# Design review: a minibinder against a dual specificity protein phosphatase

The target is a dual specificity protein phosphatase from Euteleosteomorpha.

Target sequence: MKKSSPAKQLPPPAEVTVPDNEVTVQQLNELLANSSGFYSLPTQHFNEVFPRIYVGNAFVGQNLMRLQKLGVTHILNAAEGNSFMHVNTNAEFYAGSGIAYHGIQANDKPQFNISNYFEEAADFIDKALAHNNGKGKVYVHCREGYSRSPTIVIAYLMMRHKLDARVAVATVRMKREIGPNDGFLRQLCQLNEKLAKEGKLKGVMPVMAAKLKAK

Starting binder sequence: SLRRRRRRLAARYYESDSEEERRRYAYLANAVGRLLAATDPDERAYHLDYLAEFGRYYGPETAREIAEALRDD

The two are predicted to dock like this:
């Protein structure tokens, strides 16, 4: 759940613009808000947010039978650790299940540098999707499936599918209520700027933008 | 009633002054709501464990608020 700061003075909505390859935290937050301007918490334990990529919570992430029923072959714990805000699983927890494991010790705090893990997480997701002649499925989770794990998947879509941050956020949000913290959104904006300067992003897709407005 | 007390918990914490506090209390209200809606014993146990950890992490005042929200009349 996110609260926008009280607005003192804003330019008229129709005249708020940014350069084509410059994305702001405010733009990303606008894609996350519902029609009433508030953020929604997820109603499902997990959702398939991109073909064979799931984002979900720890309840299902710790349930071997549910994961096996879904056909999950790989699990990425974006909240590995022993504290309350973490999920205390490891490779041994999944030993014998046929599920490969990768853990990232991320904190759900604006000041945490989650972007340090974007490349290794994307590599693991790539490995999962290539598994068993392209039939692998990856479950990407944190405690709630709301902030850390959606950020990881959004970054993956940006880096590997060349989606600009707005399109990547919208792609995931269409499938699941999510709300990365503002620091994570800022890091996605920074990733967008880097990828744009390197010529590694596709242009804005008008069809996707229209689909987002319909929601 | 029981449902009214749980709704008040959510409303109070949505009025928090900071994003961090609001996010914290939104998660609390959501966990209470999921517990009340769950019929599967394993899911109920998970939410009870989550709420217990939540209370231990944020301190005795928060733990009291959780217990009060869950109290049967």
């Amino acid at each position: 759940m996110k609260k926008s700061s009280p607005a003192k003075q804003l330019p008229p909505p129709a005249e708020v613009t940014v350069p084509d390859n410059e994305v702001t935290v405010q733009q990303l937050n606008e894609l996350l808000a519902n029609s009433s301007g508030f953020y929604s918490l997820p109603t499902q334990h997990f959702n398939e947010v991109f073909p064979r990529i799931y984002v979900g919570n720890a309840f299902v992430g710790q349930n071997l039978m549910r994961l096996q029923k879904l056909g999950v072959t790989h699990i990425l714990n974006a909240a590995e650790g022993n504290s309350f805000m973490h999920v205390n699983t490891n490779a041994e927890f999944y030993a014998g299940s046929g599920i490969a494991y990768h853990g990232i010790q991320a904190n759900d705090k604006p000041q945490f540098n989650i972007s340090n893990y974007f490349e290794e997480a994307a590599d693991f997701i790539d490995k999962a999707l290539a598994h068993n002649n392209g039939k692998g499925k990856v479950y990407v989770h944190c405690r709630e499936g709301y902030s850390r794990s959606p950020t990881i998947v959004i970054a993956y879509l940006m880096m590997r599918h060349k989606l600009d941050a707005r399109v990547a956020v919208a792609t995931v949000r269409m499938k699941r209520e999510i709300g990365p913290n503002d620091g994570f959104l800022r890091q996605l904006c920074q990733l967008n700027e880097k990828l744009a300067k390197e010529g590694k992003l596709k242009g804005v897709m008008p069809v996707m933008a229209a689909k987002l407005k319909a929601k | 009633s029981l449902r009214r007390r749980r709704r008040r918990l959510a409303a109070r914490y949505y009025e928090s002054d900071s994003e961090e506090e609001r996010r914290r209390y939104a998660y609390l209200a959501n966990a209470v709501g999921r517990l009340l809606a769950a019929t599967d014993p394993d899911e109920r146990a998970y939410h009870l464990d989550y709420l217990a950890e939540f209370g231990r992490y944020y301190g005795p005042e928060t733990a009291r608020e959780i217990a009060e929200a869950l109290r049967d009349d």

All structures and binding effects described here are computed predictions, and none has been measured.

## 1. E43->L

If E43->L is made in the starting binder, binding to the target is likely to be far poorer. E43, on binder helix 3, hydrogen-bonds to target H45 and rests against target F59. With leucine there, the binder can no longer be placed reliably on the target.

Leucine could in principle lie against a phenyl ring, but its side chain cannot hydrogen-bond to histidine, which suggests that the polar end of the glutamate matters. The starting design remains the reference, the best design so far and the basis for the next mutant.

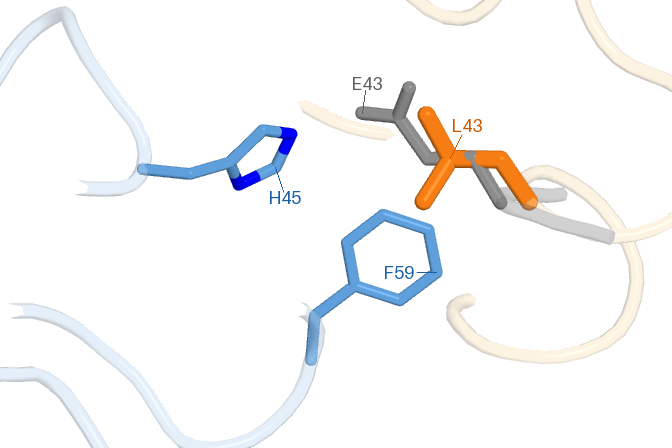
E43->L overlaid on the reference pose near target H45 and F59, with the old side chain in gray, the new one in orange and target residues in blue. The close-ups each come from a single predicted structure, whose polar contacts are dashed; the discussion ignores those that don't recur across predictions.

## 2. A31->N

The A31->N mutation is predicted to boost affinity for the target. A31, on binder helix 2, has no stable contact, and the longer asparagine just reaches target E144. Elsewhere, binder E19 gains a hydrogen bond to the backbone of target D182, and binder E43 settles against target H45. Binder A26 takes over from Y27 in contacting target L41.

An amide is a plausible partner for a glutamate, but the direct contact is so light that the gain may owe as much to the surrounding adjustments. This mutant becomes the reference.

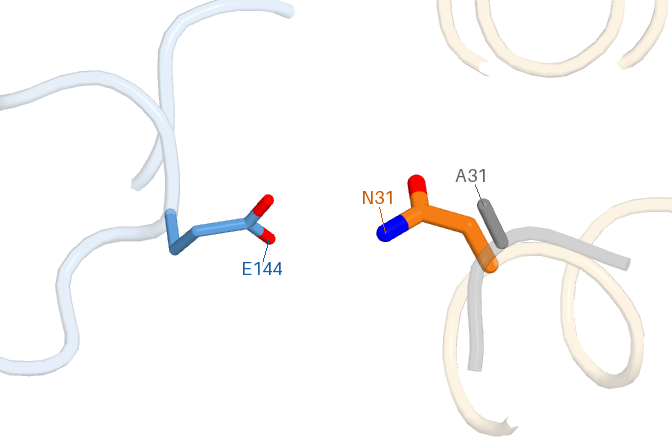
A31->N on the binder, shown with target E144.

## 3. Y14->R

Under Y14->R, predicted affinity for the target holds steady. Y14, on binder helix 1, lies against target F38, whereas arginine only grazes that ring. Binder A26 also loses its contact with target L41.

Giving up the pairing of aromatic rings has little apparent cost, so it probably contributes little to the interface. The reference is unchanged.

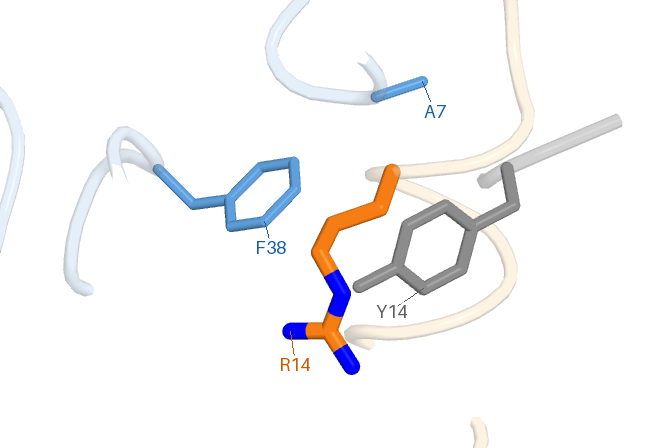
Y14->R on the binder, shown with target A7 and F38.

## 4. Y14->F

If Y14->F is made, binding to the target is likely to be comparable. Phenylalanine keeps the contact with target F38, so the tyrosine hydroxyl appears dispensable.

Binder Y13 now meets target Y39, and binder Y27 replaces A26 against target L41, while binder E19 loses its hydrogen bond to the backbone of target D182. These exchanges bring no net advantage, and the mutation is not kept.

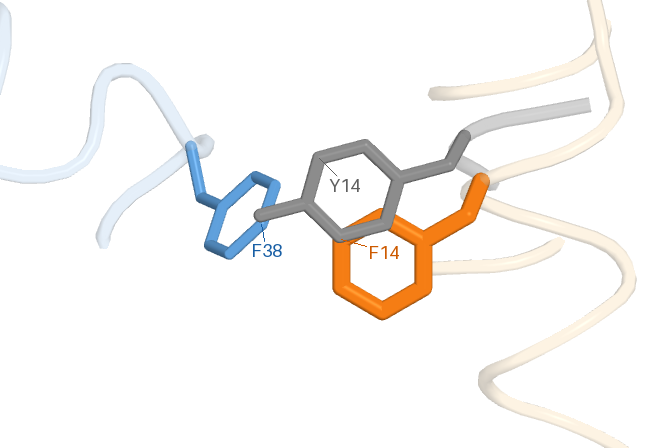
Y14->F on the binder, shown with target F38.

## 5. Y14->L

The Y14->L mutation is expected to spare affinity for the target. Leucine also sits against target F38, and binder Y27 regains contact with target L41.

Aromatic, aliphatic and charged side chains all fare alike at binder position 14, which suggests a permissive site with little to gain from substitution. The reference still carries only A31->N.

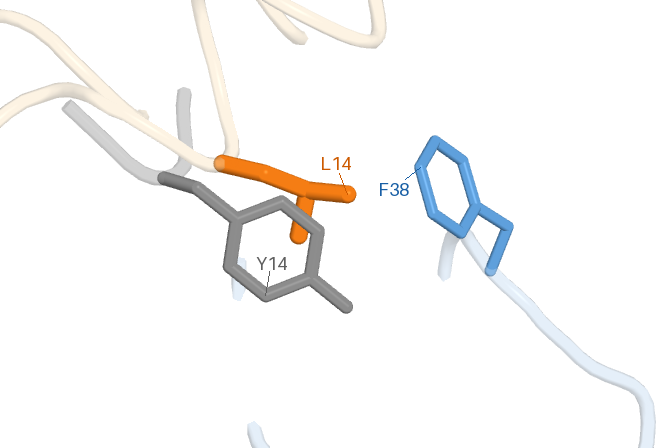
Y14->L on the binder, shown with target F38.

## 6. Y14->R/A26->I

Under Y14->R/A26->I, predicted affinity for the target goes up. On binder helix 2, A26 reaches only target L41, while isoleucine spans target L41 and Y146. Binder R14 lies against target F38, as the tyrosine does in the reference.

Because Y14->R alone is neutral on the same reference, A26->I is the likely source of the gain. Its larger, branched side chain probably fills hydrophobic space that a methyl group leaves open. Both mutations pass into the new reference.

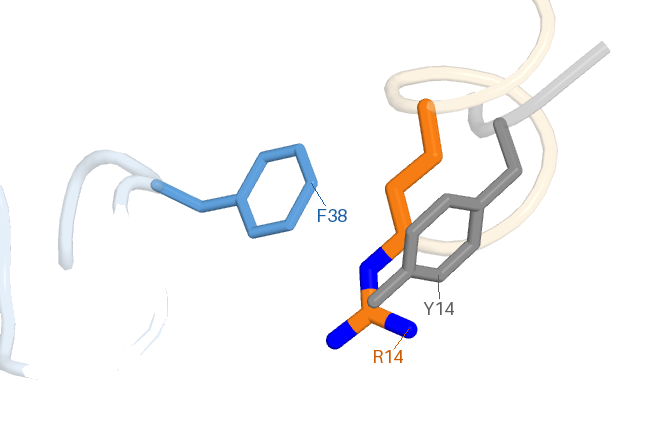
The Y14->R mutation of this pair, shown with target F38.

## 7. N30->S

If N30->S is made, binding to the target is likely to be much the same. N30, on binder helix 2, rests on target P42, and the shorter serine only brushes target L41 and P42.

The asparagine's extra bulk seems to add little, with either small polar residue acceptable beside this target loop. The reference keeps N30.

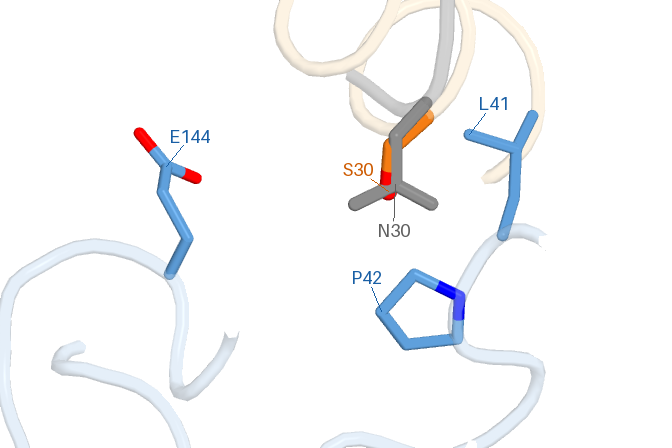
N30->S on the binder, shown with target L41, P42 and E144.

## 8. R34->F/L36->I

The R34->F/L36->I double mutation boosts computed affinity for the target. Both positions lie on binder helix 2. R34 hydrogen-bonds to the backbone of target T43 and to target H45, against which it also rests. Phenylalanine gives up those bonds and lies along target T43, Q44 and H45. Binder D42 also gains contact with target F59, a hydrogen bond to target N63 and a salt bridge with target R66.

A rigid, flat ring may cover this loop more favorably than a flexible, strongly solvated arginine. Neither leucine nor isoleucine at binder position 36 has a lasting target contact, but an indirect effect is possible, so the credit belongs to the pair. This mutant becomes the reference.

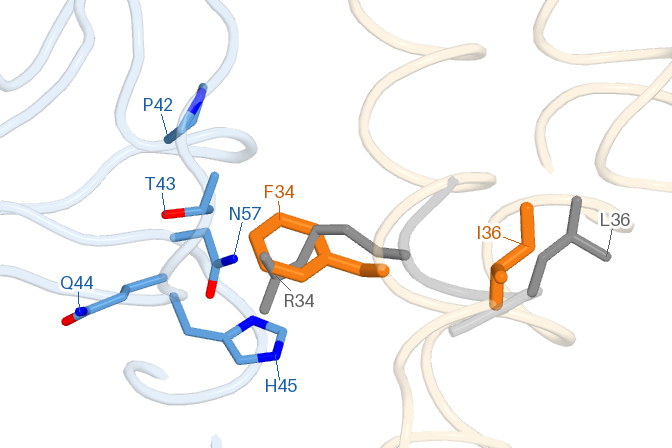
R34->F/L36->I on the binder, shown with target P42, T43, Q44, H45 and N57.

## 9. H47->D

Under H47->D, predicted affinity for the target goes down sharply. H47, on binder helix 3, sits against target H45. The aspartate mutant has no dependable bound arrangement, so its contacts cannot be read.

One possibility is that a short, negatively charged side chain is poorly tolerated one turn from binder E43, where it could disturb that residue's pairing with target H45. Aspartate is also a poor helix former. The mutation is dropped.

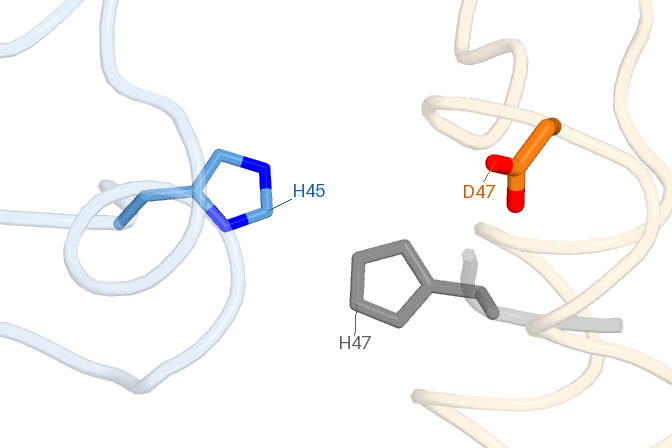
H47->D overlaid on the reference pose, shown with target H45.

## 10. I26->Y/E53->Y

If I26->Y/E53->Y is made, binding to the target is likely to be far poorer. Binder Y26 keeps the isoleucine's contacts with target L41 and Y146 and adds target E144. On binder helix 3, Y53 loses the glutamate's salt bridge with target R143. It stays against target F84, hydrogen-bonds to that residue's backbone and reaches target S83.

Binder E19 leaves target N181 and D182 for P110, and binder Y13 loses target F38. Binder R23 gains a bond to the backbone of target D108, and binder Y27 meets target F84. The added bulk may push helix 2 out of its preferred seating despite the new contacts, though neither mutation can be blamed alone. The reference stands.

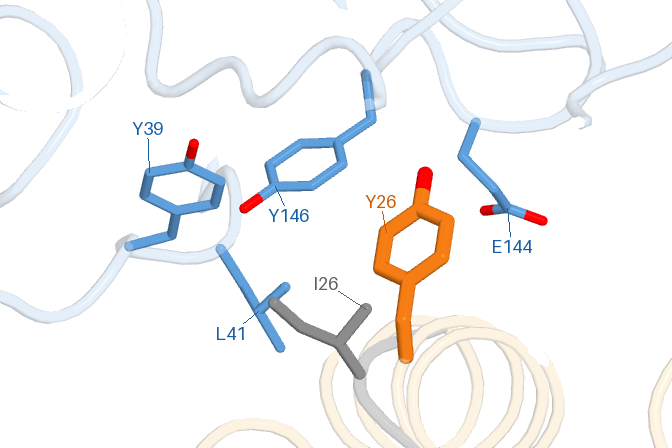
The I26->Y mutation of this pair, shown with target Y39, L41, E144 and Y146.

## 11. N30->S

The N30->S mutation, now made on the reference carrying F34 and I36, is predicted to spare affinity for the target. Binder N30 lies against target L41 and P42, which serine merely skims. Binder N31 loses a hydrogen bond to target E144, and binder D42 loses its contacts with target F59 and N63.

None of these interactions appears decisive in this setting. The mutation is not carried forward.

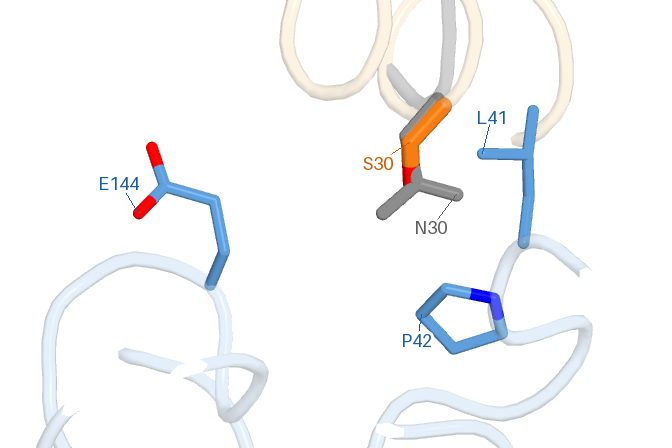
N30->S in the binder carrying F34 and I36, shown with target L41, P42 and E144.

## 12. E43->Y

Under E43->Y, modelled affinity for the target falls steeply. In the reference, binder E43 hydrogen-bonds to target H45 and fits against both H45 and F59. The tyrosine mutant yields no trustworthy placement on the target.

Tyrosine can form hydrogen bonds, but it is bulky and uncharged. Together with E43->L, this suggests that the site favors the reach and carboxylate of glutamate over extra hydrophobic surface. The reference keeps E43.

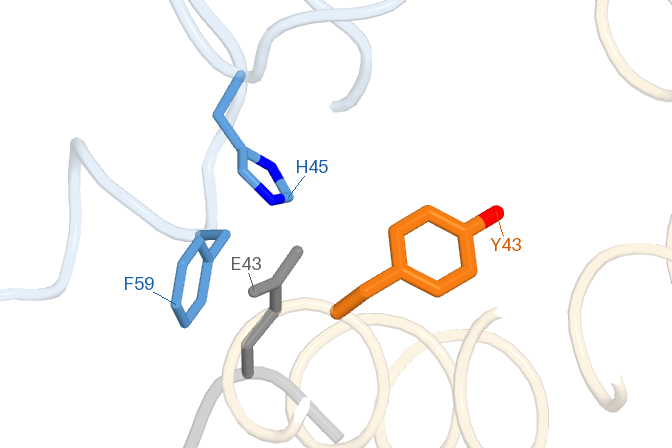
E43->Y overlaid on the reference pose, shown with target H45 and F59.

## 13. R23->N/Y50->H

If R23->N/Y50->H is made, binding to the target is likely to be much poorer. R23, on binder helix 2, hydrogen-bonds to the backbone of target G179 and P180 and lies against N181, whereas asparagine only grazes target D108. Y50, on binder helix 3, contacts target F84, R143 and E144 and hydrogen-bonds to E144. Histidine retains only F84 and R143.

The whole binder shifts. Its R6 meets target L41 and the backbone of P42, its E19 moves from target N181 and D182 to P110, and its Y13 leaves target F38. Both replacements are probably too short to reach the original hydrogen-bond partners, but their effects cannot be separated. Neither is kept.

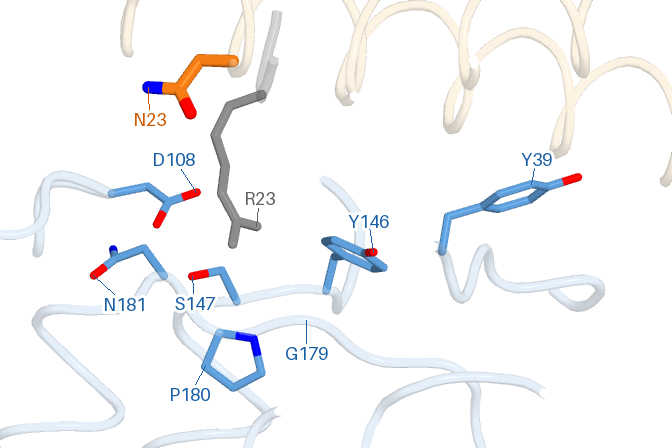
The R23->N mutation of this pair, shown with target residues including D108, G179, P180 and N181.

## 14. E19->Q/F34->S/Y46->F

The E19->Q/F34->S/Y46->F triple mutation is predicted to compromise affinity for the target. On binder helix 2, Q19 removes a negative charge close to target D182 and still hydrogen-bonds to that residue, but loses target N181. Binder S34 keeps none of the phenylalanine's contacts with target T43, Q44 and H45. On binder helix 3, F46 contacts target A58 and F59 just as tyrosine does.

Binder N30 gains a hydrogen bond to target E144, while binder D42 loses target F59, N63 and R66. Uncovering the loop beneath binder F34 is a plausible cause of the decline, although no mutant isolates it. The reference is retained.

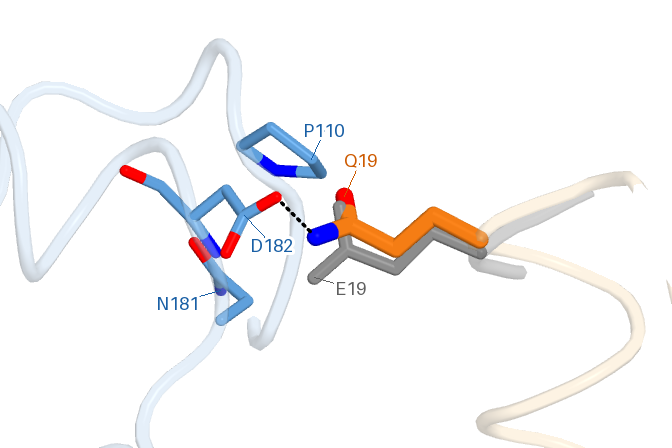
The E19->Q mutation of this set, shown with target P110, N181 and D182.

## 15. Y13->S/N30->S/H47->L

Under Y13->S/N30->S/H47->L, predicted affinity for the target goes up. On binder helix 1, S13 gives up the tyrosine's contact with target F38 and its hydrogen bond to the backbone of target Y39. Binder S30 now hydrogen-bonds to the backbone of target P42. Binder L47 loses the histidine's contact with target H45 and forms no stable replacement.

Binder A10 and A29 gain contact with target L41, and binder R22 with target Y39, while binder D42 loses target F59, N63 and R66. Smaller side chains may let helices 1 and 2 settle closer around target L41. N30->S alone is neutral on this reference, so the gain seems to need at least one of the other mutations.

The tolerance of leucine also suggests that H47->D suffers from the aspartate itself more than from losing histidine. All three mutations enter the reference.

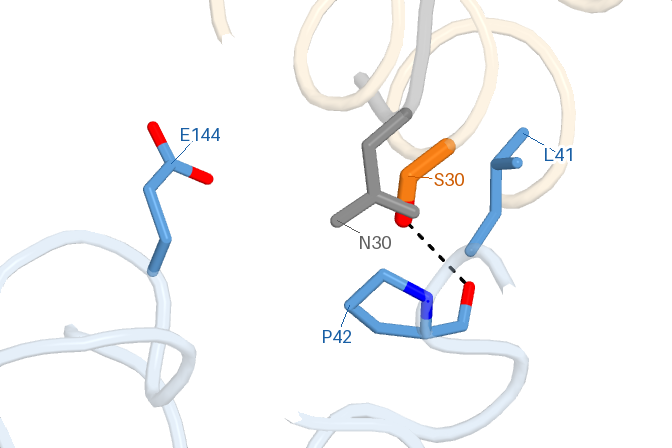
The N30->S mutation of this set, shown with target L41, P42 and E144.

## 16. F54->L

If F54->L is made, binding to the target is likely to be better. At this position on binder helix 3, both side chains rest against target F84. Binder E43 gains a salt bridge with target R66, while binder E53 loses its own with target R143.

Leucine may let the helix seat more comfortably, but the contacts do not clearly explain the gain. This mutant becomes the reference.

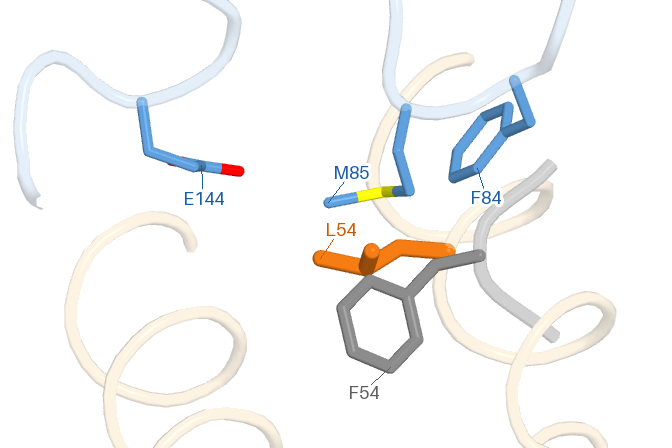
F54->L on the binder, shown with target F84, M85 and E144.

## The resulting design

The best design is mutant 16, which carries Y13->S/Y14->R/A26->I/N30->S/A31->N/R34->F/L36->I/H47->L/F54->L. It is predicted to bind far better than the starting design, and its interface is modelled with confidence.

Final binder sequence: SLRRRRRRLAARSRESDSEEERRRYIYLASNVGFLIAATDPDERAYLLDYLAELGRYYGPETAREIAEALRDD

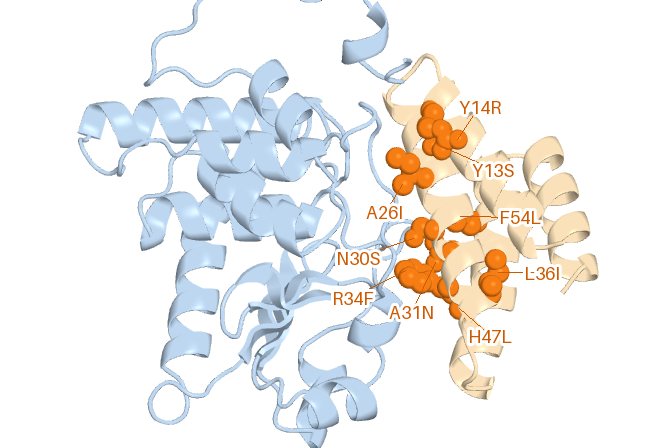
The whole final complex, with the target in pale blue, the binder in pale orange and side chains that differ from the start as orange spheres.

## What this target wants from a binder

The predictions favor an interface carried by binder helices 2 and 3. On helix 2, they favor a medium-sized hydrophobic residue at position 26, between target L41 and Y146, and an amide at 31, which in the final design hydrogen-bonds to target E144. Judging from combined mutations, they also favor an aromatic ring at 34 over the target loop from P42 to H45, and a long hydrogen-bond donor at 23 that reaches the backbone of target G179.

On helix 3, the clearest predicted preference is for glutamate at 43, facing target H45, F59 and R66. Leucine is favored over phenylalanine at 54, where it joins binder Y50, E53 and Y57 around target F84. Binder Y50 also hydrogen-bonds to target E144 and looks worth keeping. Elsewhere on the binder, position 14 accepts varied side chains, and position 30 takes asparagine or serine.

The predictions disfavor leucine or tyrosine at binder position 43 and aspartate at 47. They also disfavor placing tyrosines at both 26 and 53, shortening 23 and 50 together, and the combination that removes the ring at 34. Several of these mutants make new contacts and still fare worse, so added contact appears useful mainly when the existing anchors stay in place.